Engineer: The target is an alkylhydroperoxidase-like protein of the AhpD family from Thermodesulfobacteriota, possibly just one domain of it. The site is a mostly helical surface with many charged side chains, and the binder is an antibody Fv.

The target sequence is MAEKQIEIHKQIGENWGTYMKLMPEVGDLYDQFHGEVYKDGTVKAKEKRLMAIVGALVSGCRACMLYQTKEALNLGATVDEILETCAVAISLGGTMAAGEATHIMGFLKELGKID

The starting Fv is VH: EVQLQESGPSLVKPSQTLSLTCSVTGDSITKIQRSWIRKFPGNKLEYMGYISLLGSTDYHPSLKSRISITRDTSKNQYYLQLNSVTTEDTATYYCARYRLDYWGQGTSVTVSS VL: DIVLTQSPATLSVTPGDSVSLSCRASQSVDQKLHWYQQKSHESPRLLIKYVDVLESGIPSRFSGSGSGTDFTLSINSVETEDFGMYFCQQHYGGLTTFGGGTKLEIK

Predicted structure:
């Protein structure tokens, strides 16, 4: 059965919501921290999301790489910008990061961004 | 007990600057995000923006060119400044904290000549 | 911006009726959807947080449900103190936004 990255992204978001409901004080602190980190600053929000894709690929965080790719796209990141971002991650994480980047390729195909 | 109280003028002329104060007791304004919200005639709510626990701000896109939210931590107060008001800014203004679980009483502001 | 669309705009009922109020989001908000009540001359009051968790002190006749983009506030056996405005609110992404509100009024 083919693994759908869109469905994984959706399930992770719903399950994070479940955790937030069970641990609201922790969730509120996390959301406020997240907001401070990713808003426009000296580095713009789009570029912060691209940086986060690198970190996700190098660490092997599937939830992170799908979420951050979606957020980058929502901020107007192009496919070329995401591909170059993957290349930066591969330069740092080698074959492991290259393997993780295949999940982003699947996600982009499912979203209709690439063939 | 956490309390928030808005204060400021009830009447402002068009083209002037609306300035409001939120006085907070029972809680430090630097421990949680602080918000301004307004309710228009016709019962529509608009989230205007916030000042974060670190002092950074973010504003509703339609207000970005004329809004400023600031704070004075020594007085435990935070402020709304809205420049170049028009009659469309007539509303009840509220301060609230992050979860929007504590709201001030609201202050009614009319913009008219 | 995430748009929240509430329906109906006005709901006229008799005390004792059970009602449901709808809130639809323009994109998924991952359970970060909350409900407020505002009575005449009062500040908004948080009723339900995270779709279905009652805020402390809120009567059990209030409940929330839904997921993704479709959410419902239900009031089982409306009481006279329940009349007023009801708003949904999201804090999923960007700045928070509110729905346009539903007025619950006596028939």
């Amino acid at each position: 059965m083919a693994e759908k990255q869109i469905e994984i992204h959706k399930q992770i978001g719903e399950n994070w919501g479940t955790y937030m409901k069970l641990m609201p004080e922790v969730g509120d602190l996390y959301d406020q921290f997240h907001g401070e980190v990713y808003k426009d600053g000296t580095v713009k929000a789009k570029e912060k999301r691209l940086m986060a894709i690198v970190g996700a690929l190098v660490s092997g965080c599937r939830a992170c790489m799908l979420y951050q790719t979606k957020e980058a796209l929502n901020l107007g990141a192009t496919v070329d910008e995401i591909l170059e971002t993957c290349a930066v991650a591969i330069s740092l994480g080698g074959t492991m990061a290259a393997g993780e980047a295949t999940h982003i390729m699947g996600f982009l195909k499912e979203l209709g961004k690439i063939d | 007990e956490v309390q928030l109280q808005e204060s400021g003028p009830s009447l402002v002329k068009p083209s002037q600057t609306l300035s409001l104060t939120c006085s907070v007791t029972g809680d430090s304004i630097t421990k949680i995000q602080r918000s301004w919200i307004r309710k228009f005639p016709g019962n529509k709510l608009e989230y205007m923006g916030y000042i974060s626990l670190l002092g950074s701000t973010d504003y509703h896109p339609s207000l970005k060119s004329r809004i400023s939210i600031t704070r004075d931590t020594s007085k435990n107060q935070y402020y709304l400044q809205l420049n170049s008001v028009t009659t469309e800014d007539t509303a009840t203004y509220y301060c609230a904290r992050y979860r929007l679980d504590y709201w001030g009483q609201g202050t009614s502001v009319t913009v008219s000549s | 911006d995430i748009v929240l669309t509430q329906s109906p705009a006005t709901l006229s009922v008799t005390p004792g009726d059970s009602v449901s109020l709808s809130c639809r989001a323009s994109q998924s908000v991952d359970q970060k959807l909350h409900w407020y009540q505002q009575k005449s001359h009062e500040s908004p009051r948080l009723l339900i947080k995270y779709v279905d968790v009652l805020e402390s002190g809120i009567p059990s006749r209030f409940s929330g449900s839904g997921s993704g983009t479709d959410f419902t506030l239900s009031i089982n056996s409306v009481e006279t103190e329940d009349f007023g405005m009801y708003f949904c609110q999201q804090h999923y992404g960007g700045l928070t936004t509110f729905g346009g509100g539903t007025k619950l009024e006596i028939k």

Analyst: Numbering runs sequentially along each chain. Every structure and outcome here comes from a prediction model, with no binding measurements behind it. Each mutant is built on the reference, the best design so far, and compared with it.

Engineer: Take VH T57D with VH R99Y. Thr57 grazes target Lys39, while Arg99 packs against target Asp28 and forms a salt bridge with it. Would the pair help or hurt the predicted interaction?

Analyst: Hurt, badly. The model finds no reliable pose. Losing a positive charge and adding a negative one may suit this acidic patch poorly, but neither edit can be blamed alone.

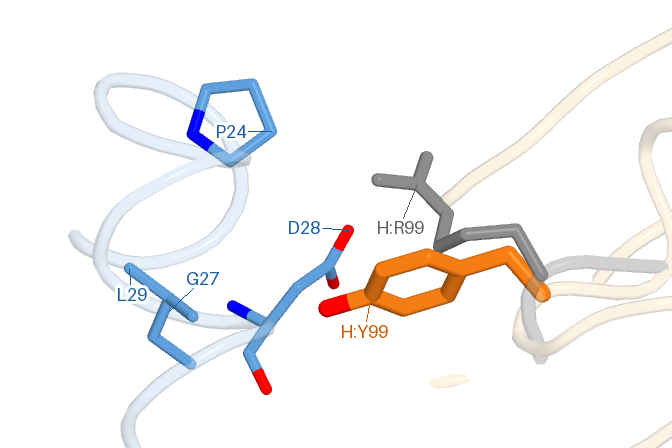
VH R99Y overlaid on the reference pose near target Asp28, with the old side chain gray, the new one orange and target residues blue. In every panel, a dashed line is a polar contact in that particular model; the text counts only contacts that most of the models share.

Engineer: VL Tyr50 rests on target Met20 and hydrogen-bonds to Asp28. True or false: with VL Y50R, predicted binding is weaker than the reference's.

Analyst: True, and the docking becomes uncertain. Arginine could in principle pair with Asp28, but probably cannot replace a flat ring against methionine.

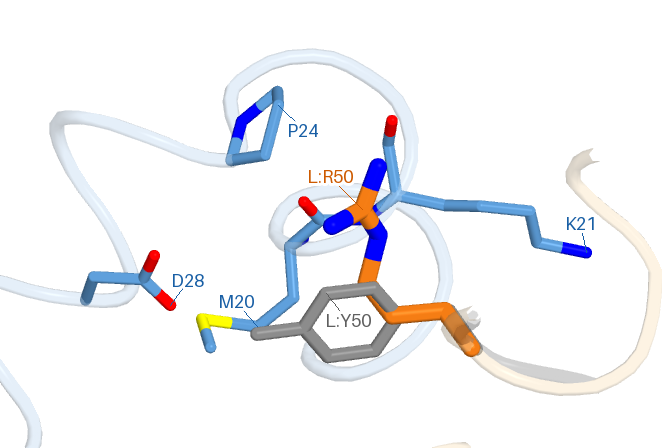
VL Y50R overlaid on the reference pose, with target Met20, Lys21 and Asp28.

Engineer: VH Tyr98 lies against target Asp28 and Gln32, and VH Thr57 brushes target Lys39. Will VH T57W with Y98N let the binder engage more strongly?

Analyst: No, less strongly in the prediction, with no dependable pose. Asparagine may be too small to cover the tyrosine's patch, though the tryptophan could also be responsible.

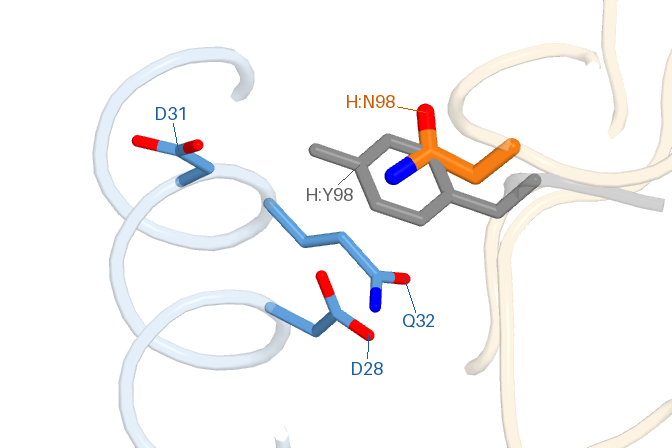
VH Y98N beside target Asp28, Asp31 and Gln32.

Engineer: VH Ile32 hardly touches target Gln32, and VL Val51 has no stable contact. Would VH I32K with VL V51A help or hurt?

Analyst: Neither, really, as modelled. The lysine only skims target Gln32 and the alanine makes no lasting contact, which suggests both positions are peripheral.

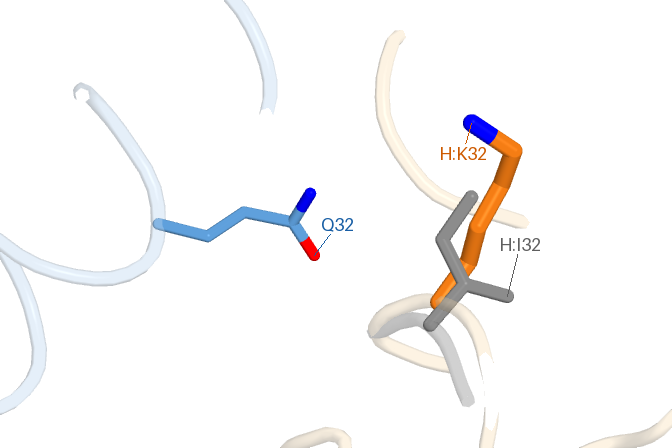
VH I32K beside target Gln32.

Engineer: Now VH Y98H with VL Y50I, replacing both tyrosines that meet target Asp28. True or false: the binder no longer binds as well.

Analyst: True, it is predicted to bind less well, and its placement is unclear. Both edits shrink a packing surface, and isoleucine cannot hydrogen-bond through its side chain. Either could matter.

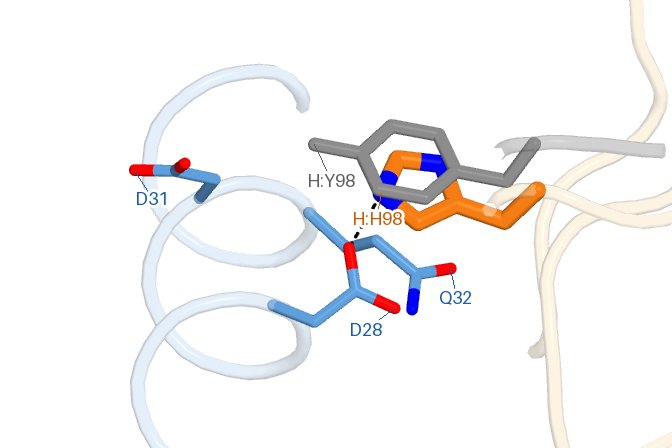
VH Y98H beside target Asp28, Asp31 and Gln32.

Engineer: VH Ser56 hydrogen-bonds to target Glu36 and Lys39. Will VH S56E strengthen the engagement?

Analyst: No, computed binding weakens and no convincing pose emerges. A small hydroxyl can serve both an acid and a base, whereas glutamate likely repels Glu36.

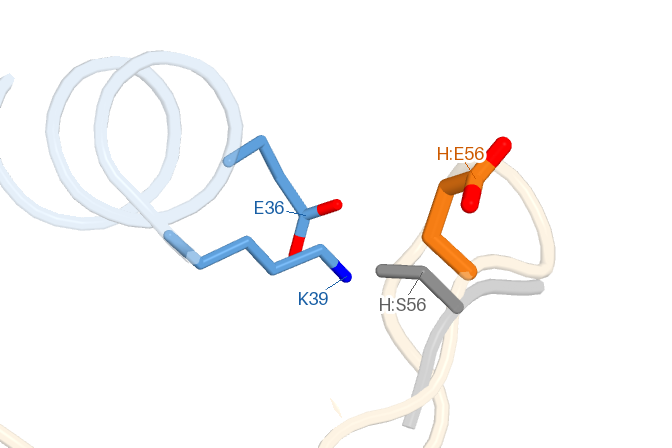
VH S56E beside target Glu36 and Lys39.

Engineer: VH Gln33 makes a backbone hydrogen bond with target Gln32. Would VH Q33N help or hurt?

Analyst: Help, the model says. Asn33 keeps that bond and also packs against target Gln32, so the shorter amide seems to fit more snugly. This mutant becomes the reference.

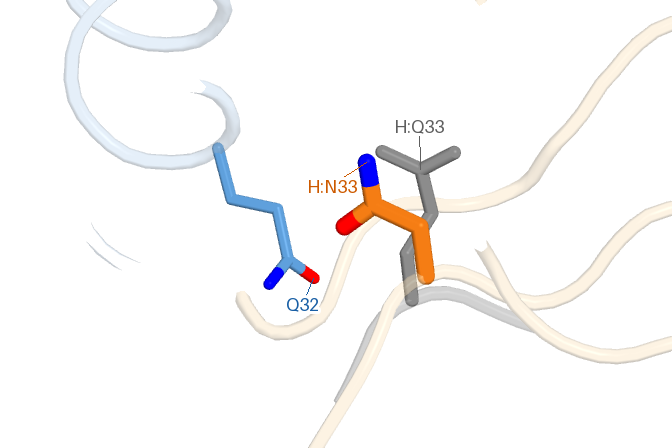
VH Q33N beside target Gln32.

Engineer: Consider VH Y50N, L54Y and R99I. In the reference, VH Tyr50 hydrogen-bonds to target Lys39, Leu54 packs on target Glu36, and Arg99 pairs with target Asp28. True or false: predicted binding falls.

Analyst: False; it holds about level. Asn50 loses the contact, Tyr54 still packs on Glu36, and Ile99 only grazes Asp28. VL Tyr50 regains a hydrogen bond to Asp28 that the reference lacks, perhaps compensating. The edits are not kept.

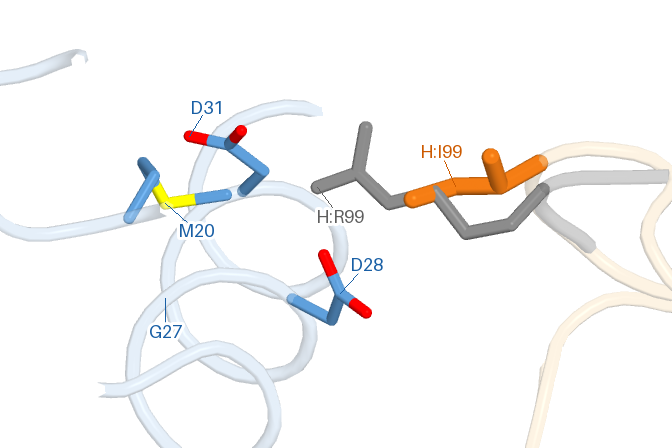
VH R99I near target Met20, Asp28 and Asp31.

Engineer: VH Tyr50 bonds to target Lys39, VH Ser56 to Glu36 and Lys39, and VL Lys32 forms a salt bridge with target Asp31. Will VH Y50F, VH S56R and VL K32Y give stronger engagement?

Analyst: No, far weaker by prediction, without a trustworthy pose. Two hydroxyls and the bridging charge go at once, and arginine may crowd or repel Lys39. Their shares cannot be separated.

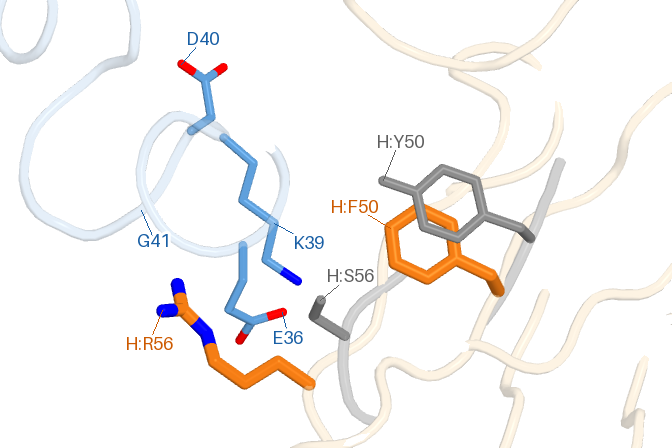
VH S56R and Y50F near target Glu36 and Lys39.

Engineer: VH Asn33 bonds to and packs on target Gln32, and VH Arg99 still pairs with target Asp28. Would VH N33T with R99A help or hurt?

Analyst: Hurt, according to the model. Thr33 keeps the backbone bond and trades packing for another hydrogen bond, while Ala99 scarcely reaches Asp28. VH Ser52 gains packing on target Glu36, but the losses apparently outweigh the gains.

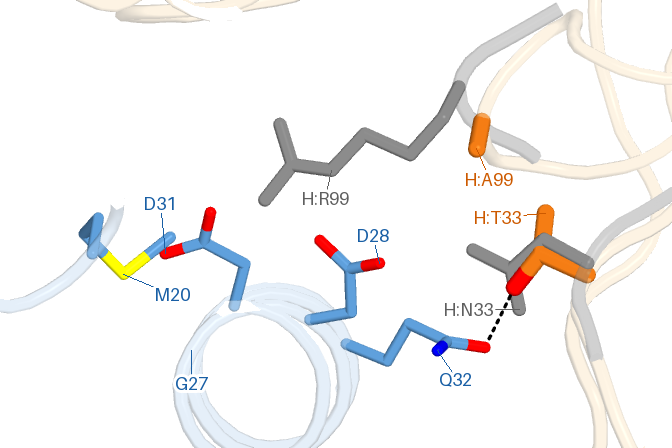
VH N33T and R99A near target Asp28, Asp31 and Gln32.

Engineer: Next are VH I32T, VL Q31M and VL V53A. Ile32 brushes target Gln32, and Val53 packs on target Lys21. VL Gln31 sits on target Gly17 and hydrogen-bonds to Lys21 and the Glu14 backbone. True or false: predicted binding drops.

Analyst: False; it improves, and all three edits enter the reference. Met31 gives up the hydrogen bonds and packs on Glu14 and Gly17, while Thr32 and Ala53 keep the old contacts. Glycine leaves a helix surface open, which may suit methionine, but no mutant isolates that edit.

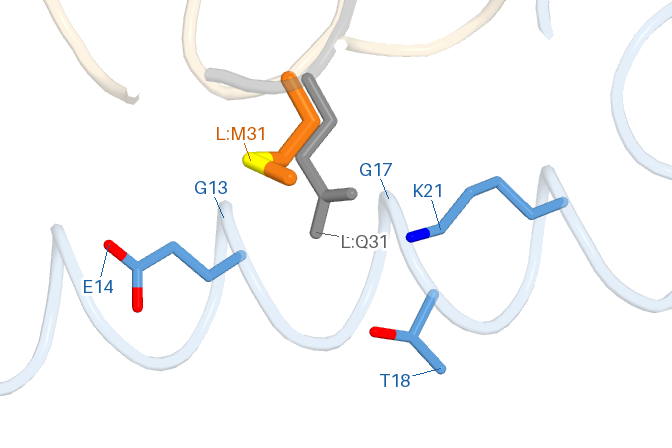
VL Q31M near target Glu14, Gly17 and Lys21.

Engineer: VH Arg99 now forms salt bridges with target Asp28 and Asp31, and VL His91 just touches Asp31. Will VH R99P with VL H91Q let the binder engage more strongly?

Analyst: Yes, more strongly as computed, so both carry forward. Pro99 barely meets Asp28, and Gln91 has no steady contact. VL Tyr50 picks up its bond to Asp28, while VH Tyr50 loses its bond to target Lys39. These contacts do not explain the gain, though proline might stiffen the loop.

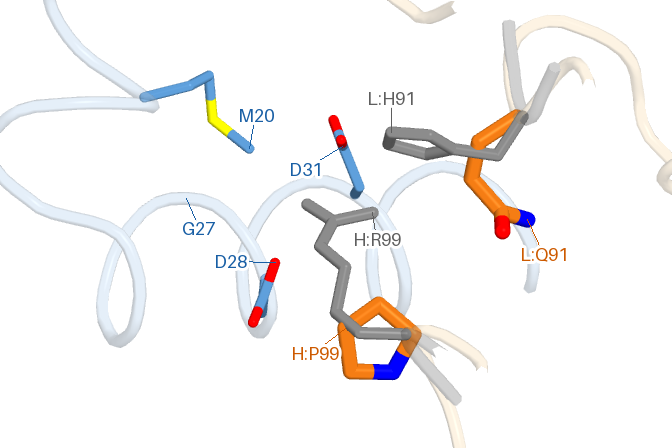
VH R99P and VL H91Q near target Asp28 and Asp31.

Engineer: VL Gly93 and Gly94, in CDR-L3, have no consistent contact with the target. Would VL G93Y with G94P help or hurt?

Analyst: Help, in the prediction, and this is the new reference. Tyr93 packs against target Glu71 and hydrogen-bonds to it, while Pro94 settles on target Gly35. Together they probably widen the interface and steady a flexible loop.

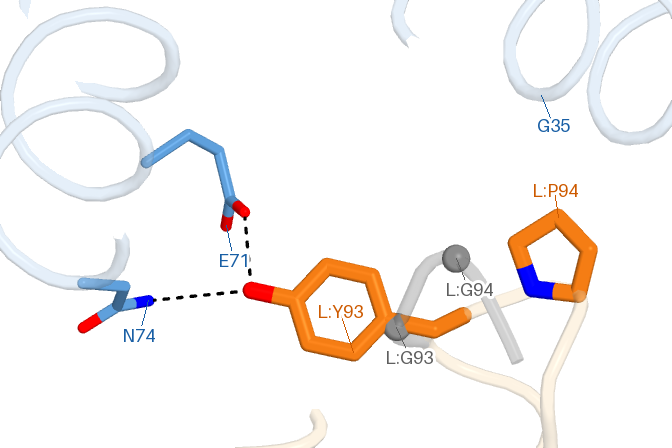
VL G93Y and G94P near target Gly35, Glu71 and Asn74.

Engineer: VH Tyr50 now only grazes target Lys39, and VH Ser52 hydrogen-bonds to target Glu36. True or false: VH Y50F with S52H weakens predicted binding.

Analyst: True. Phe50 makes no stable contact, and His52 packs on Glu36 but bonds to the target's Gln32 backbone instead. VH Leu53 gains packing on Gln32 as VH Leu54 leaves Glu36, so the bulkier histidine may be displacing the loop.

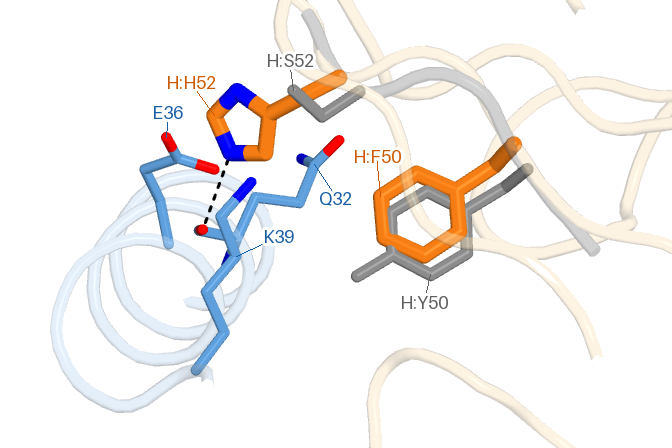
VH S52H and Y50F near target Gln32, Glu36 and Lys39.

Engineer: VH Tyr98 still packs on target Asp28 and Gln32. Will VH Y98W make the engagement stronger?

Analyst: No, it is expected to be weaker. Trp98 keeps Gln32 but loses Asp28, although VH Pro99 now packs there. Since the mutants with smaller residues at 98 also fare worse, tyrosine's particular shape seems to matter.

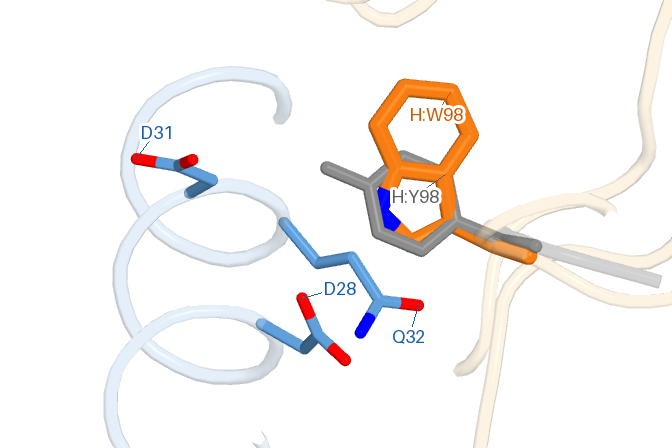
VH Y98W beside target Asp28, Asp31 and Gln32.

Engineer: Which design comes out best overall?

Analyst: The one with VH I32T, Q33N and R99P, plus VL Q31M, V53A, H91Q, G93Y and G94P. It is predicted to bind far better than the start, with moderate confidence in the interface.

Its sequence is VH: EVQLQESGPSLVKPSQTLSLTCSVTGDSITKTNRSWIRKFPGNKLEYMGYISLLGSTDYHPSLKSRISITRDTSKNQYYLQLNSVTTEDTATYYCARYPLDYWGQGTSVTVSS VL: DIVLTQSPATLSVTPGDSVSLSCRASQSVDMKLHWYQQKSHESPRLLIKYVDALESGIPSRFSGSGSGTDFTLSINSVETEDFGMYFCQQQYYPLTTFGGGTKLEIK

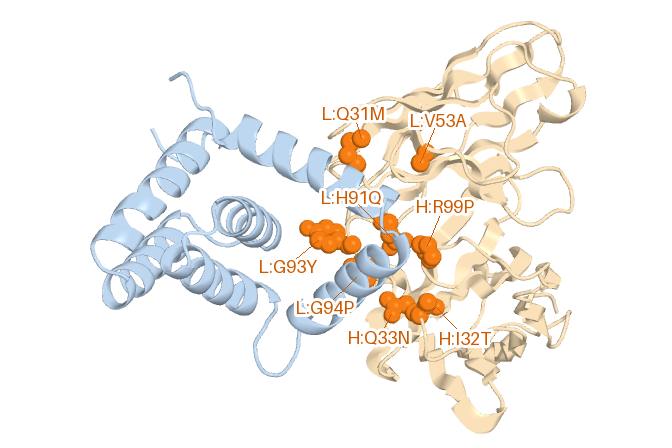
The final complex, with the target pale blue, the binder pale orange and side chains that differ from the start as orange spheres.

Engineer: What does this target want from a binder?

Analyst: The predictions favor tyrosines at VH 98 and VL 50 around target Asp28, a short amide at VH 33 against target Gln32, and small hydroxyls at VH 52 and 56 for target Glu36, the latter also reaching Lys39. The best design keeps salt bridges from VL Lys32 to target Asp31 and from VL Asp52 to target Lys21.

Though only seen in combined edits, they also favor methionine at VL 31 over target Gly17, and tyrosine and proline at VL 93 and 94 against target Glu71 and Gly35, with VL Tyr92 packing on target Tyr67 and Glu71. VH 99 need not be charged, but its replacements fare very differently across mutants. They argue against replacing either central tyrosine, or putting bulky or charged side chains where the serines meet target Glu36.